How does a helical binder grip a protein surface where exposed aromatic and aliphatic side chains lie among charged ones? Burying the oily groups is generally rewarding, but any charge or backbone group stripped of water along the way needs a new partner. That is the problem posed by the strands and loops of our target, the S1 motif domain of the ribonuclease E/G-like protein from Porphyra purpurea.

The target sequence: SDIYLGTVDKIFSGINAAFVDLGKNEYSGFIHISDTGPLKKKYYINNITNILTIRQKILVQIIKEPTLNKGPRLTANITLSGR

The starting design, a 67-residue minibinder: SERELRMLAAYVIDFLYEFGYKLSHKDLRAKVRKITRDAGFSKKEVNRVLEIAEQKGWFAEYLRRNQ

Predicted starting complex, target first:
């Protein structure tokens, strides 16, 4: 799906996740630590606060819509569609 | 904003379900409250998140899915 340059808005350390603002006329998307693989470099990290900071710019892709309302689930593991 | 609070309610509850939390209604509400409060939302905003989740039936849906 579409790829965005998002801005980390809020960090939810209690569930190891963050809101990422996807820009004007877009709603925020949600990213979990399990989807931050390429943002982890040389060491084991088990806390989202060690990977992301508020206002950080990250490339993300939409992988899942929530079942009850709008609000995409995001990954930093970018995948080219059909290729 | 109200849209952000609504999205937060949906995400947190779906996330708790997806990653295997099995919570009672009381514990689910408490967990959602704590997660949102710890993220820096005001008490008023946290109360609104809980209200939205209740109004939308998302606590009930979570409990049904976890039976």
């Amino acid at each position: 799906s579409d790829i965005y340059l998002g801005t980390v808005d809020k960090i939810f350390s209690g569930i190891n996740a963050a809101f990422v603002d996807l820009g004007k006329n877009e709603y925020s998307g949600f990213i979990h630590i399990s989807d931050t693989g390429p943002l982890k470099k040389k060491y084991y990290i088990n806390n989202i606060t060690n990977i992301l900071t508020i206002r950080q710019k990250i490339l993300v892709q939409i992988i899942k819509e929530p079942t009850l309302n709008k609000g995409p689930r995001l990954t930093a593991n970018i995948t080219l569609s059909g290729r | 904003s109200e849209r952000e609070l609504r999205m937060l309610a949906a995400y947190v509850i779906d996330f708790l379900y997806e990653f295997g939390y099995k919570l009672s209604h009381k514990d689910l509400r408490a967990k959602v409250r704590k997660i949102t409060r710890d993220a820096g939302f005001s008490k008023k905003e946290v109360n609104r998140v809980l209200e939205i989740a209740e109004q939308k039936g998302w606590f009930a849906e979570y409990l049904r899915r976890n039976q």

All structures and binding effects described here are computed by a predictive model, and none is measured at the bench. Each candidate is made from the incumbent, the best design so far, and judged against it.

Q: What happens with F19->L, which trades an aromatic ring for a branched aliphatic chain in the binder's first helix?

A: Predicted affinity stays about the same. The phenylalanine rests against target H32, while leucine only grazes target I15 and H32, and binder Y11 loses its contact with the target's own F19. These contacts appear to matter little, and the starting design remains the incumbent.

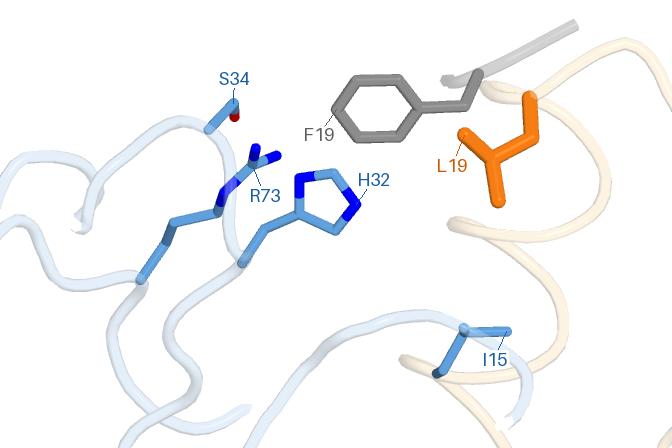
F19->L, with the old side chain in gray, the new one in orange, and target I15, H32, S34 and R73 in blue. Here and below, any dashes link polar atoms that lie close in one sampled model; the discussion ignores those that don't recur across predictions.

Q: How does F41->K fare, putting a charge in a binder loop?

A: It underperforms in silico and is dropped. Phenylalanine lies against target K10 and F12, whereas the lysine cannot be placed with confidence. A plausible reading is that a positive charge makes a poor neighbor for an aromatic ring flanked by another lysine.

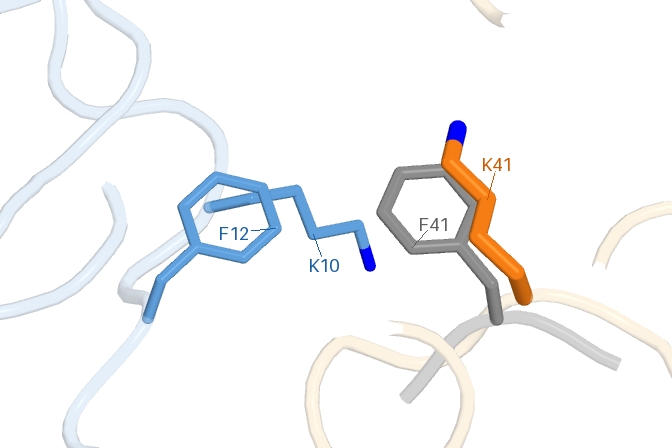
F41->K beside target K10 and F12.

Q: What does the calculation make of L8->I, an exchange of isomers in helix 1?

A: The mutation is predicted to stabilize the complex. Leucine touches target F12 and F19; isoleucine keeps F12, and binder M7 picks up a contact with target F19. Moving the branch closer to the backbone may let this stretch of helix settle better over the rings. This candidate becomes the incumbent.

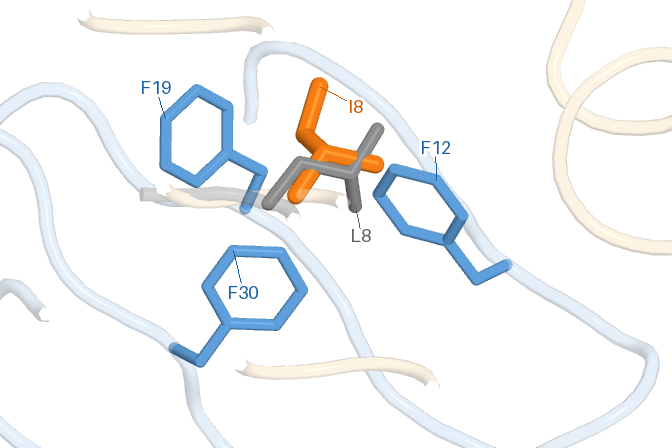
L8->I with target F12, F19 and F30.

Q: And F15->T, which places a small polar residue in helix 1?

A: The predicted effect is roughly neutral, so the incumbent stands. The ring spans target I15, A17, F30, H32 and R73, while threonine reaches only I15. Binder M7 also loses target G71, and binder Y11 loses its hydrogen bond to the backbone of target R73. The contacts do not explain why so much can go at so little cost.

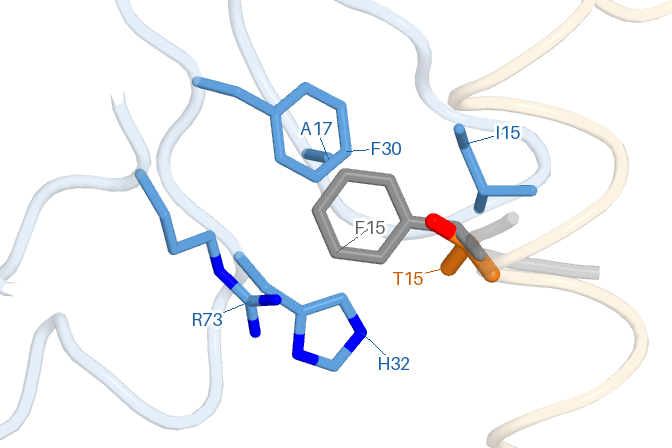
F15->T among target I15, A17, F30, H32 and R73.

Q: Suppose we add a hydroxyl to a helix 1 ring, with F19->Y?

A: The calculation has no real preference, and phenylalanine stays. In this incumbent it touches target I15 and H32. Tyrosine gives up I15 but both leans on H32 and hydrogen bonds to it. An exposed hydrogen bond often just replaces one made with water, which may be the case here.

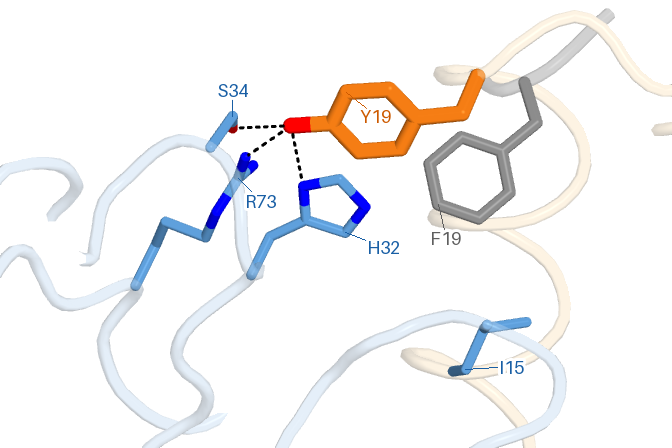
F19->Y near target I15, H32, S34 and R73.

Q: In helix 2, what follows from the longer, unbranched chain of I35->M?

A: Predicted affinity decreases, so isoleucine is kept. It fits against target F12, G14 and I15, whereas methionine holds only I15, and binder V12 loses its own contact with that residue. The compact, branched shape seems better suited to the place where the target strand runs into a loop.

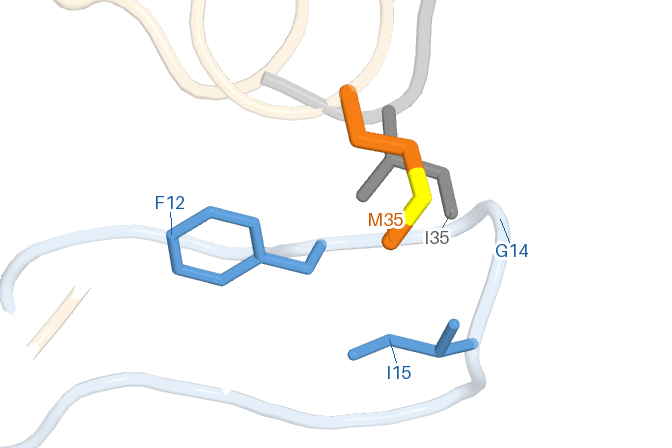
I35->M with target F12, G14 and I15.

Q: What about methionine in the binder loop, F41->M?

A: This candidate outperforms the incumbent in silico and replaces it, carrying I8 along. Methionine touches target K10 and F12 just as phenylalanine does, so the partners alone do not explain the gain. Set beside the lysine result, it suggests that the position suits an uncharged, hydrophobic chain, with flexibility perhaps improving the fit.

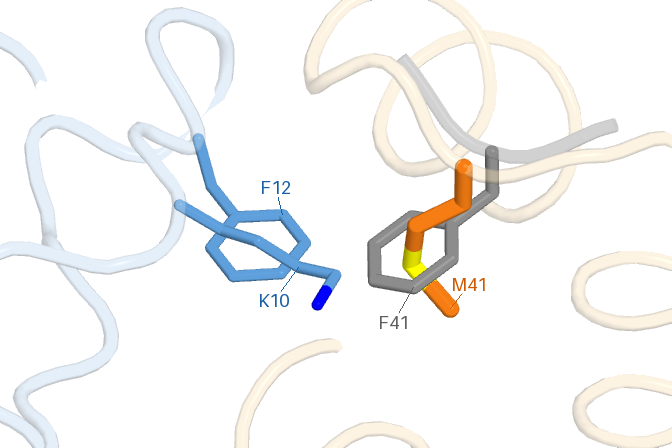
F41->M next to target K10 and F12.

Q: How does A10->S, a small step toward polarity in helix 1, compare?

A: It comes out about level in the calculation and is not adopted. Alanine and serine both sit against target K70, and the hydroxyl finds no new partner on the target.

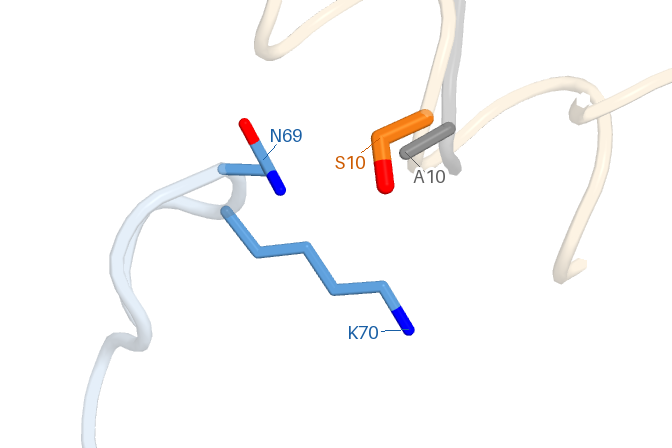
A10->S beside target N69 and K70.

Q: What is the effect of R3->Y, swapping a charge for a ring early in helix 1?

A: Predicted affinity hardly moves, and arginine stays. It only brushes target E26 and Y27, while tyrosine makes fuller contact with Y27. That pairing of rings may be too peripheral to count for much.

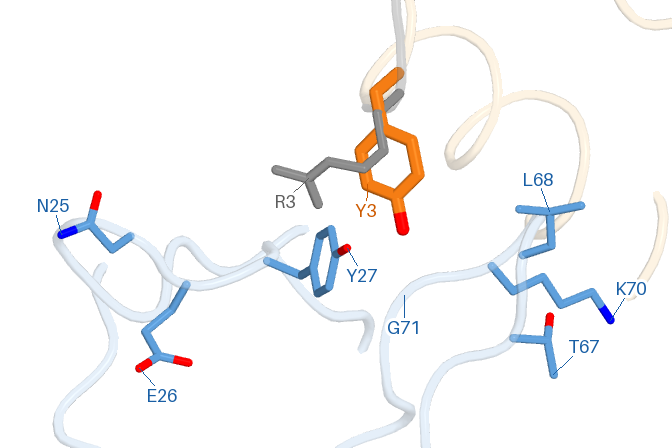
R3->Y with nearby target residues, including E26 and Y27.

Q: What do two helix 1 mutations, I8->W + D14->H, do together?

A: The pair is predicted to destabilize the complex and is set aside. Isoleucine here touches target F12, F19 and F30; tryptophan keeps these and adds target K10. Binder V12 gains target F12, while binder M7 loses target S28. Meanwhile, the aspartate's salt bridge to target K70 gives way to a histidine that merely skims target K70 and R73. The lost charge pair or the bulky indole could be responsible, and this candidate cannot tell us which.

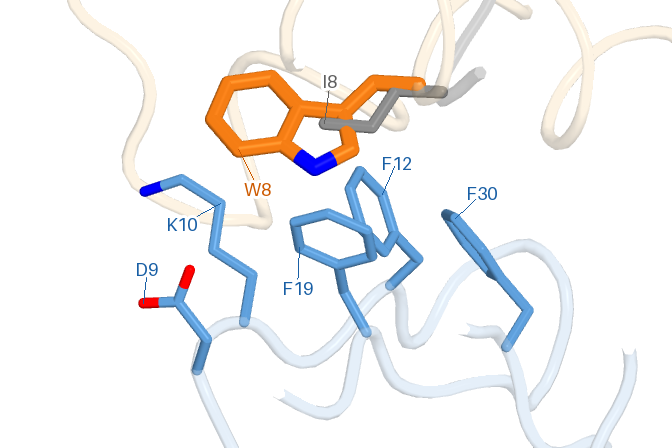
I8->W among target D9, K10, F12, F19 and F30.

Q: How does the binder's F19->L behave now that I8 and M41 are in place?

A: Again the predicted effect is negligible, and the incumbent holds. Phenylalanine contacts target I15 and H32, and leucine retains only I15. In two backgrounds, then, close contact between this position and H32 looks dispensable.

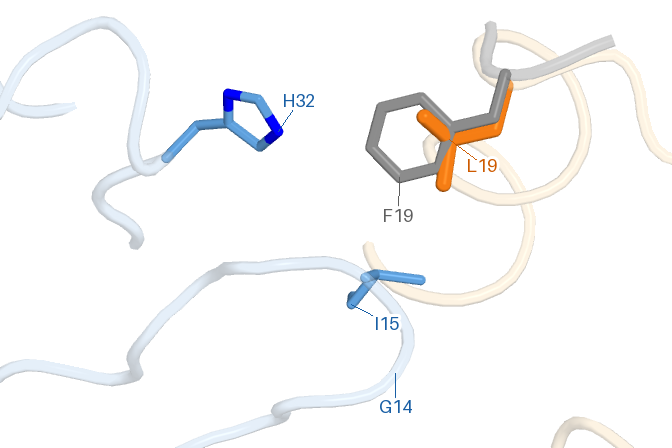
F19->L near target G14, I15 and H32.

Q: What comes of R6->K, which keeps a positive charge in helix 1 but changes its shape?

A: The two designs perform alike in silico, so arginine remains. It donates a hydrogen bond to the backbone of target L68, whereas lysine makes only glancing contact with target L68 and N69. That bond apparently contributes little.

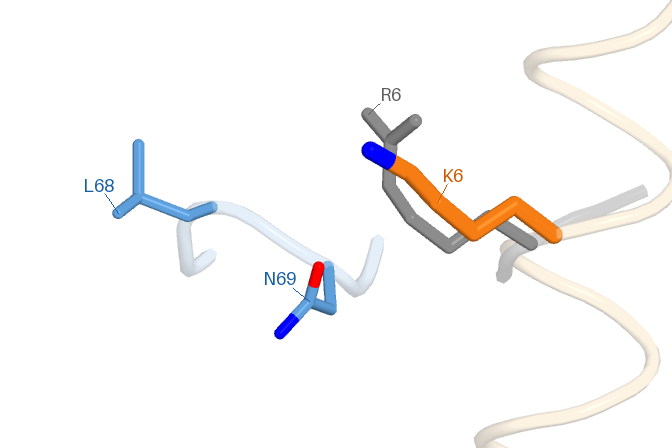
R6->K beside target L68 and N69.

Q: What about E4->K + Y11->N, reversing a charge and replacing a ring with an amide in helix 1?

A: The combination is favored by the calculation, and both mutations pass into the new incumbent. At position 4, glutamate hydrogen bonds to target S28, while lysine instead forms a salt bridge with target D9; both lie against target F19. At position 11, asparagine preserves tyrosine's contacts with target F30 and K70 and its hydrogen bond to the G71 backbone, but loses the one to the R73 backbone.

Nearby, binder A10 gains target N69 and binder D14 gains packing against target K70, while binder M7 loses target S28 and G71 and binder I8 loses target F30. Removing an acid near target D9 may help, and a shorter residue at 11 may let the helix approach the target loop. Neither mutation is tested alone, so neither can claim the credit.

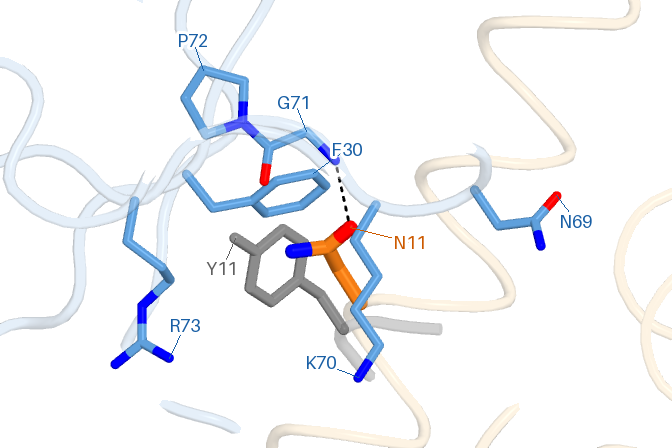
Y11->N with target F30, N69, K70, G71, P72 and R73.

Q: Where does M7->Q, a polar chain of similar length in helix 1, leave us?

A: Predicted affinity is essentially unchanged, and methionine is retained. By now it only skirts target F19, E26, S28, F30 and the loop from N69 to G71. Glutamine does the same, minus E26. With such loose contact, the chemistry of the side chain probably matters little.

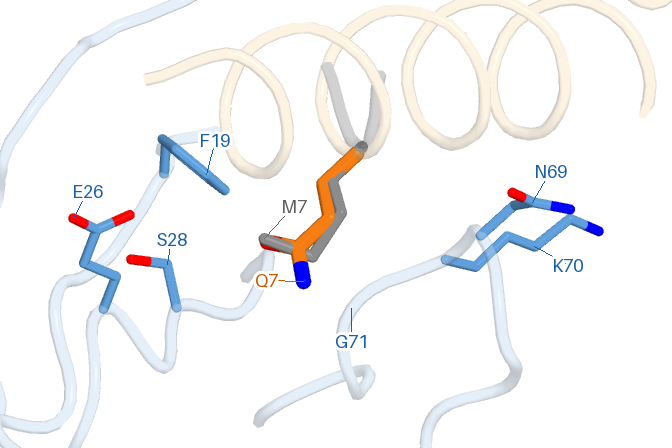
M7->Q near target F19, E26, S28, N69, K70 and G71.

Q: What does S1->Y do at the binder's amino terminus?

A: The predicted effect is strongly negative, and serine stays. Its hydroxyl hydrogen bonds to target E26, which tyrosine scarcely reaches. Tyrosine has a hydroxyl too, but carries it far from the backbone on a rigid ring, presumably out of position. One lost bond may not account for so large a drop.

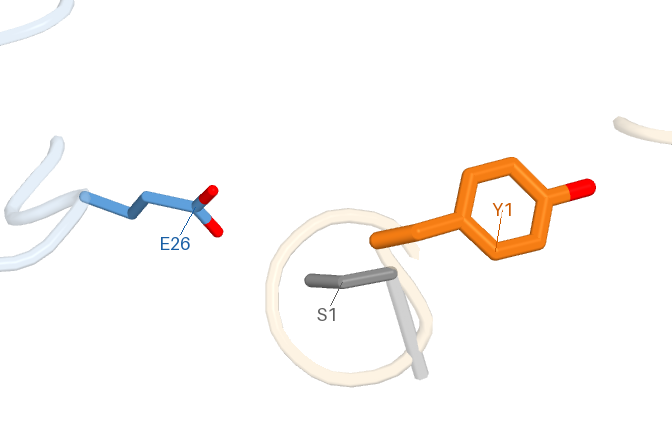
S1->Y beside target E26.

Q: How is one extra carbon in helix 1, V12->I, received?

A: It is neither favored nor disfavored by the calculation, so valine remains. Valine touches target I15, and isoleucine extends to target F12 as well. Other binder residues already cover that ring, which may leave little to gain.

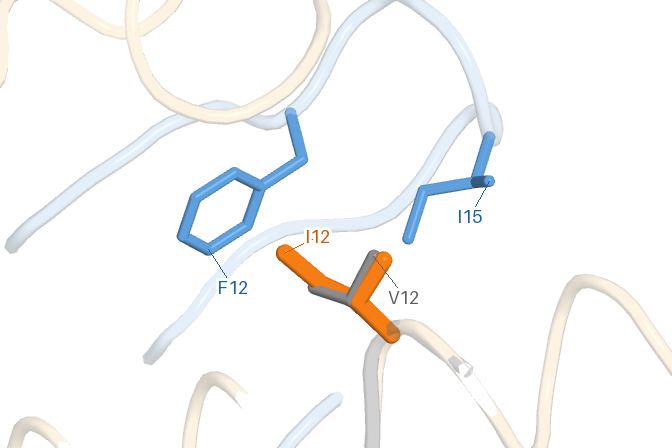
V12->I with target F12 and I15.

Q: What if binder position 19 becomes small and polar, with F19->S?

A: The candidate roughly ties with the incumbent in silico and does not replace it. Phenylalanine rests on target H32, while serine has no lasting contact with the target. Together with leucine and tyrosine, this suggests that the position supplies little of the predicted affinity.

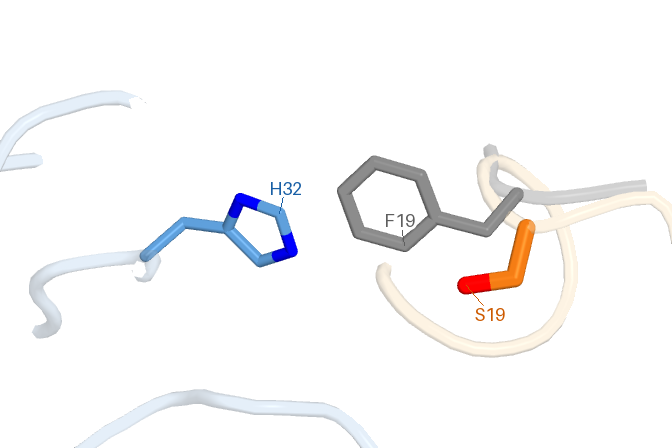
F19->S near target H32.

Q: What is the result of enlarging a hydrophobic residue in helix 2, A39->L?

A: Predicted affinity decreases sharply, and alanine is kept. Its methyl group sits against target F12, whereas no reliable placement emerges for leucine. The likely inference is that the helix passes too close to that ring to leave room for a larger chain.

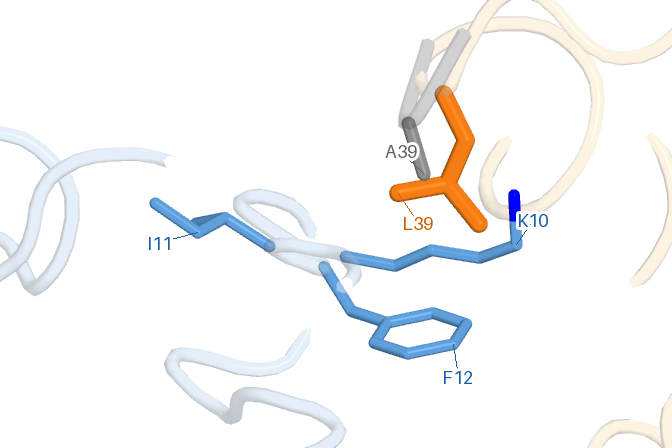
A39->L with target K10, I11 and F12.

Q: How does K4->T, a short neutral side chain in helix 1, turn out?

A: The predicted stability of the complex is about the same, and lysine stays. Threonine keeps the contact with target F19 but gives up the salt bridge to target D9. The bridge itself therefore seems unnecessary, and the earlier paired gain more likely comes from removing glutamate, from Y11->N, or from both.

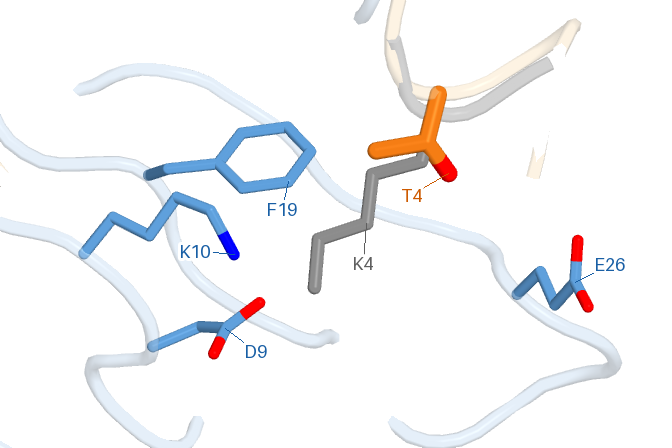
K4->T among target D9, K10, F19 and E26.

The best design overall carries E4->K + L8->I + Y11->N + F41->M. It far outperforms the starting design in silico, and its interface is predicted with confidence.

Its sequence: SERKLRMIAANVIDFLYEFGYKLSHKDLRAKVRKITRDAGMSKKEVNRVLEIAEQKGWFAEYLRRNQ

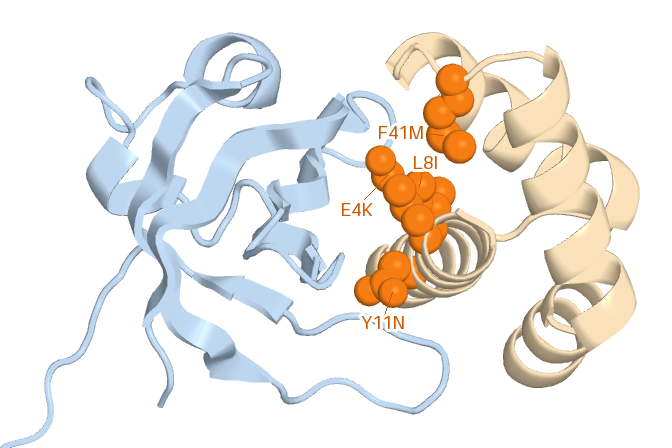
The whole final complex, with the target in pale blue, the binder in pale orange, and the side chains that differ from the start as orange spheres.

So what does this target want from a binder? The predictions favor closely fitted aliphatic side chains around target F12. Isoleucine is preferred to leucine at binder position 8 and to methionine at 35, alanine is much preferred to leucine at 39, and methionine does better than phenylalanine at 41. Shape appears to count here as much as hydrophobicity.

Around that patch, the favored design makes polar contacts: serine at position 1 bonds to target E26, asparagine at 11 to the backbone of target G71, and acids at 14 and 18 pair with target K70 and R73. Of these, only the serine is probed on its own, and position 18 is never varied. At position 4, near target D9, lysine and threonine serve about equally. Binder positions 3, 6, 7, 10, 12, 15 and 19 tolerate the replacements tried, even when contacts come or go.

The predictions advise against a bulky ring at position 1, a larger chain at 39, methionine at 35, a positive charge at 41, and tryptophan at 8 combined with histidine at 14.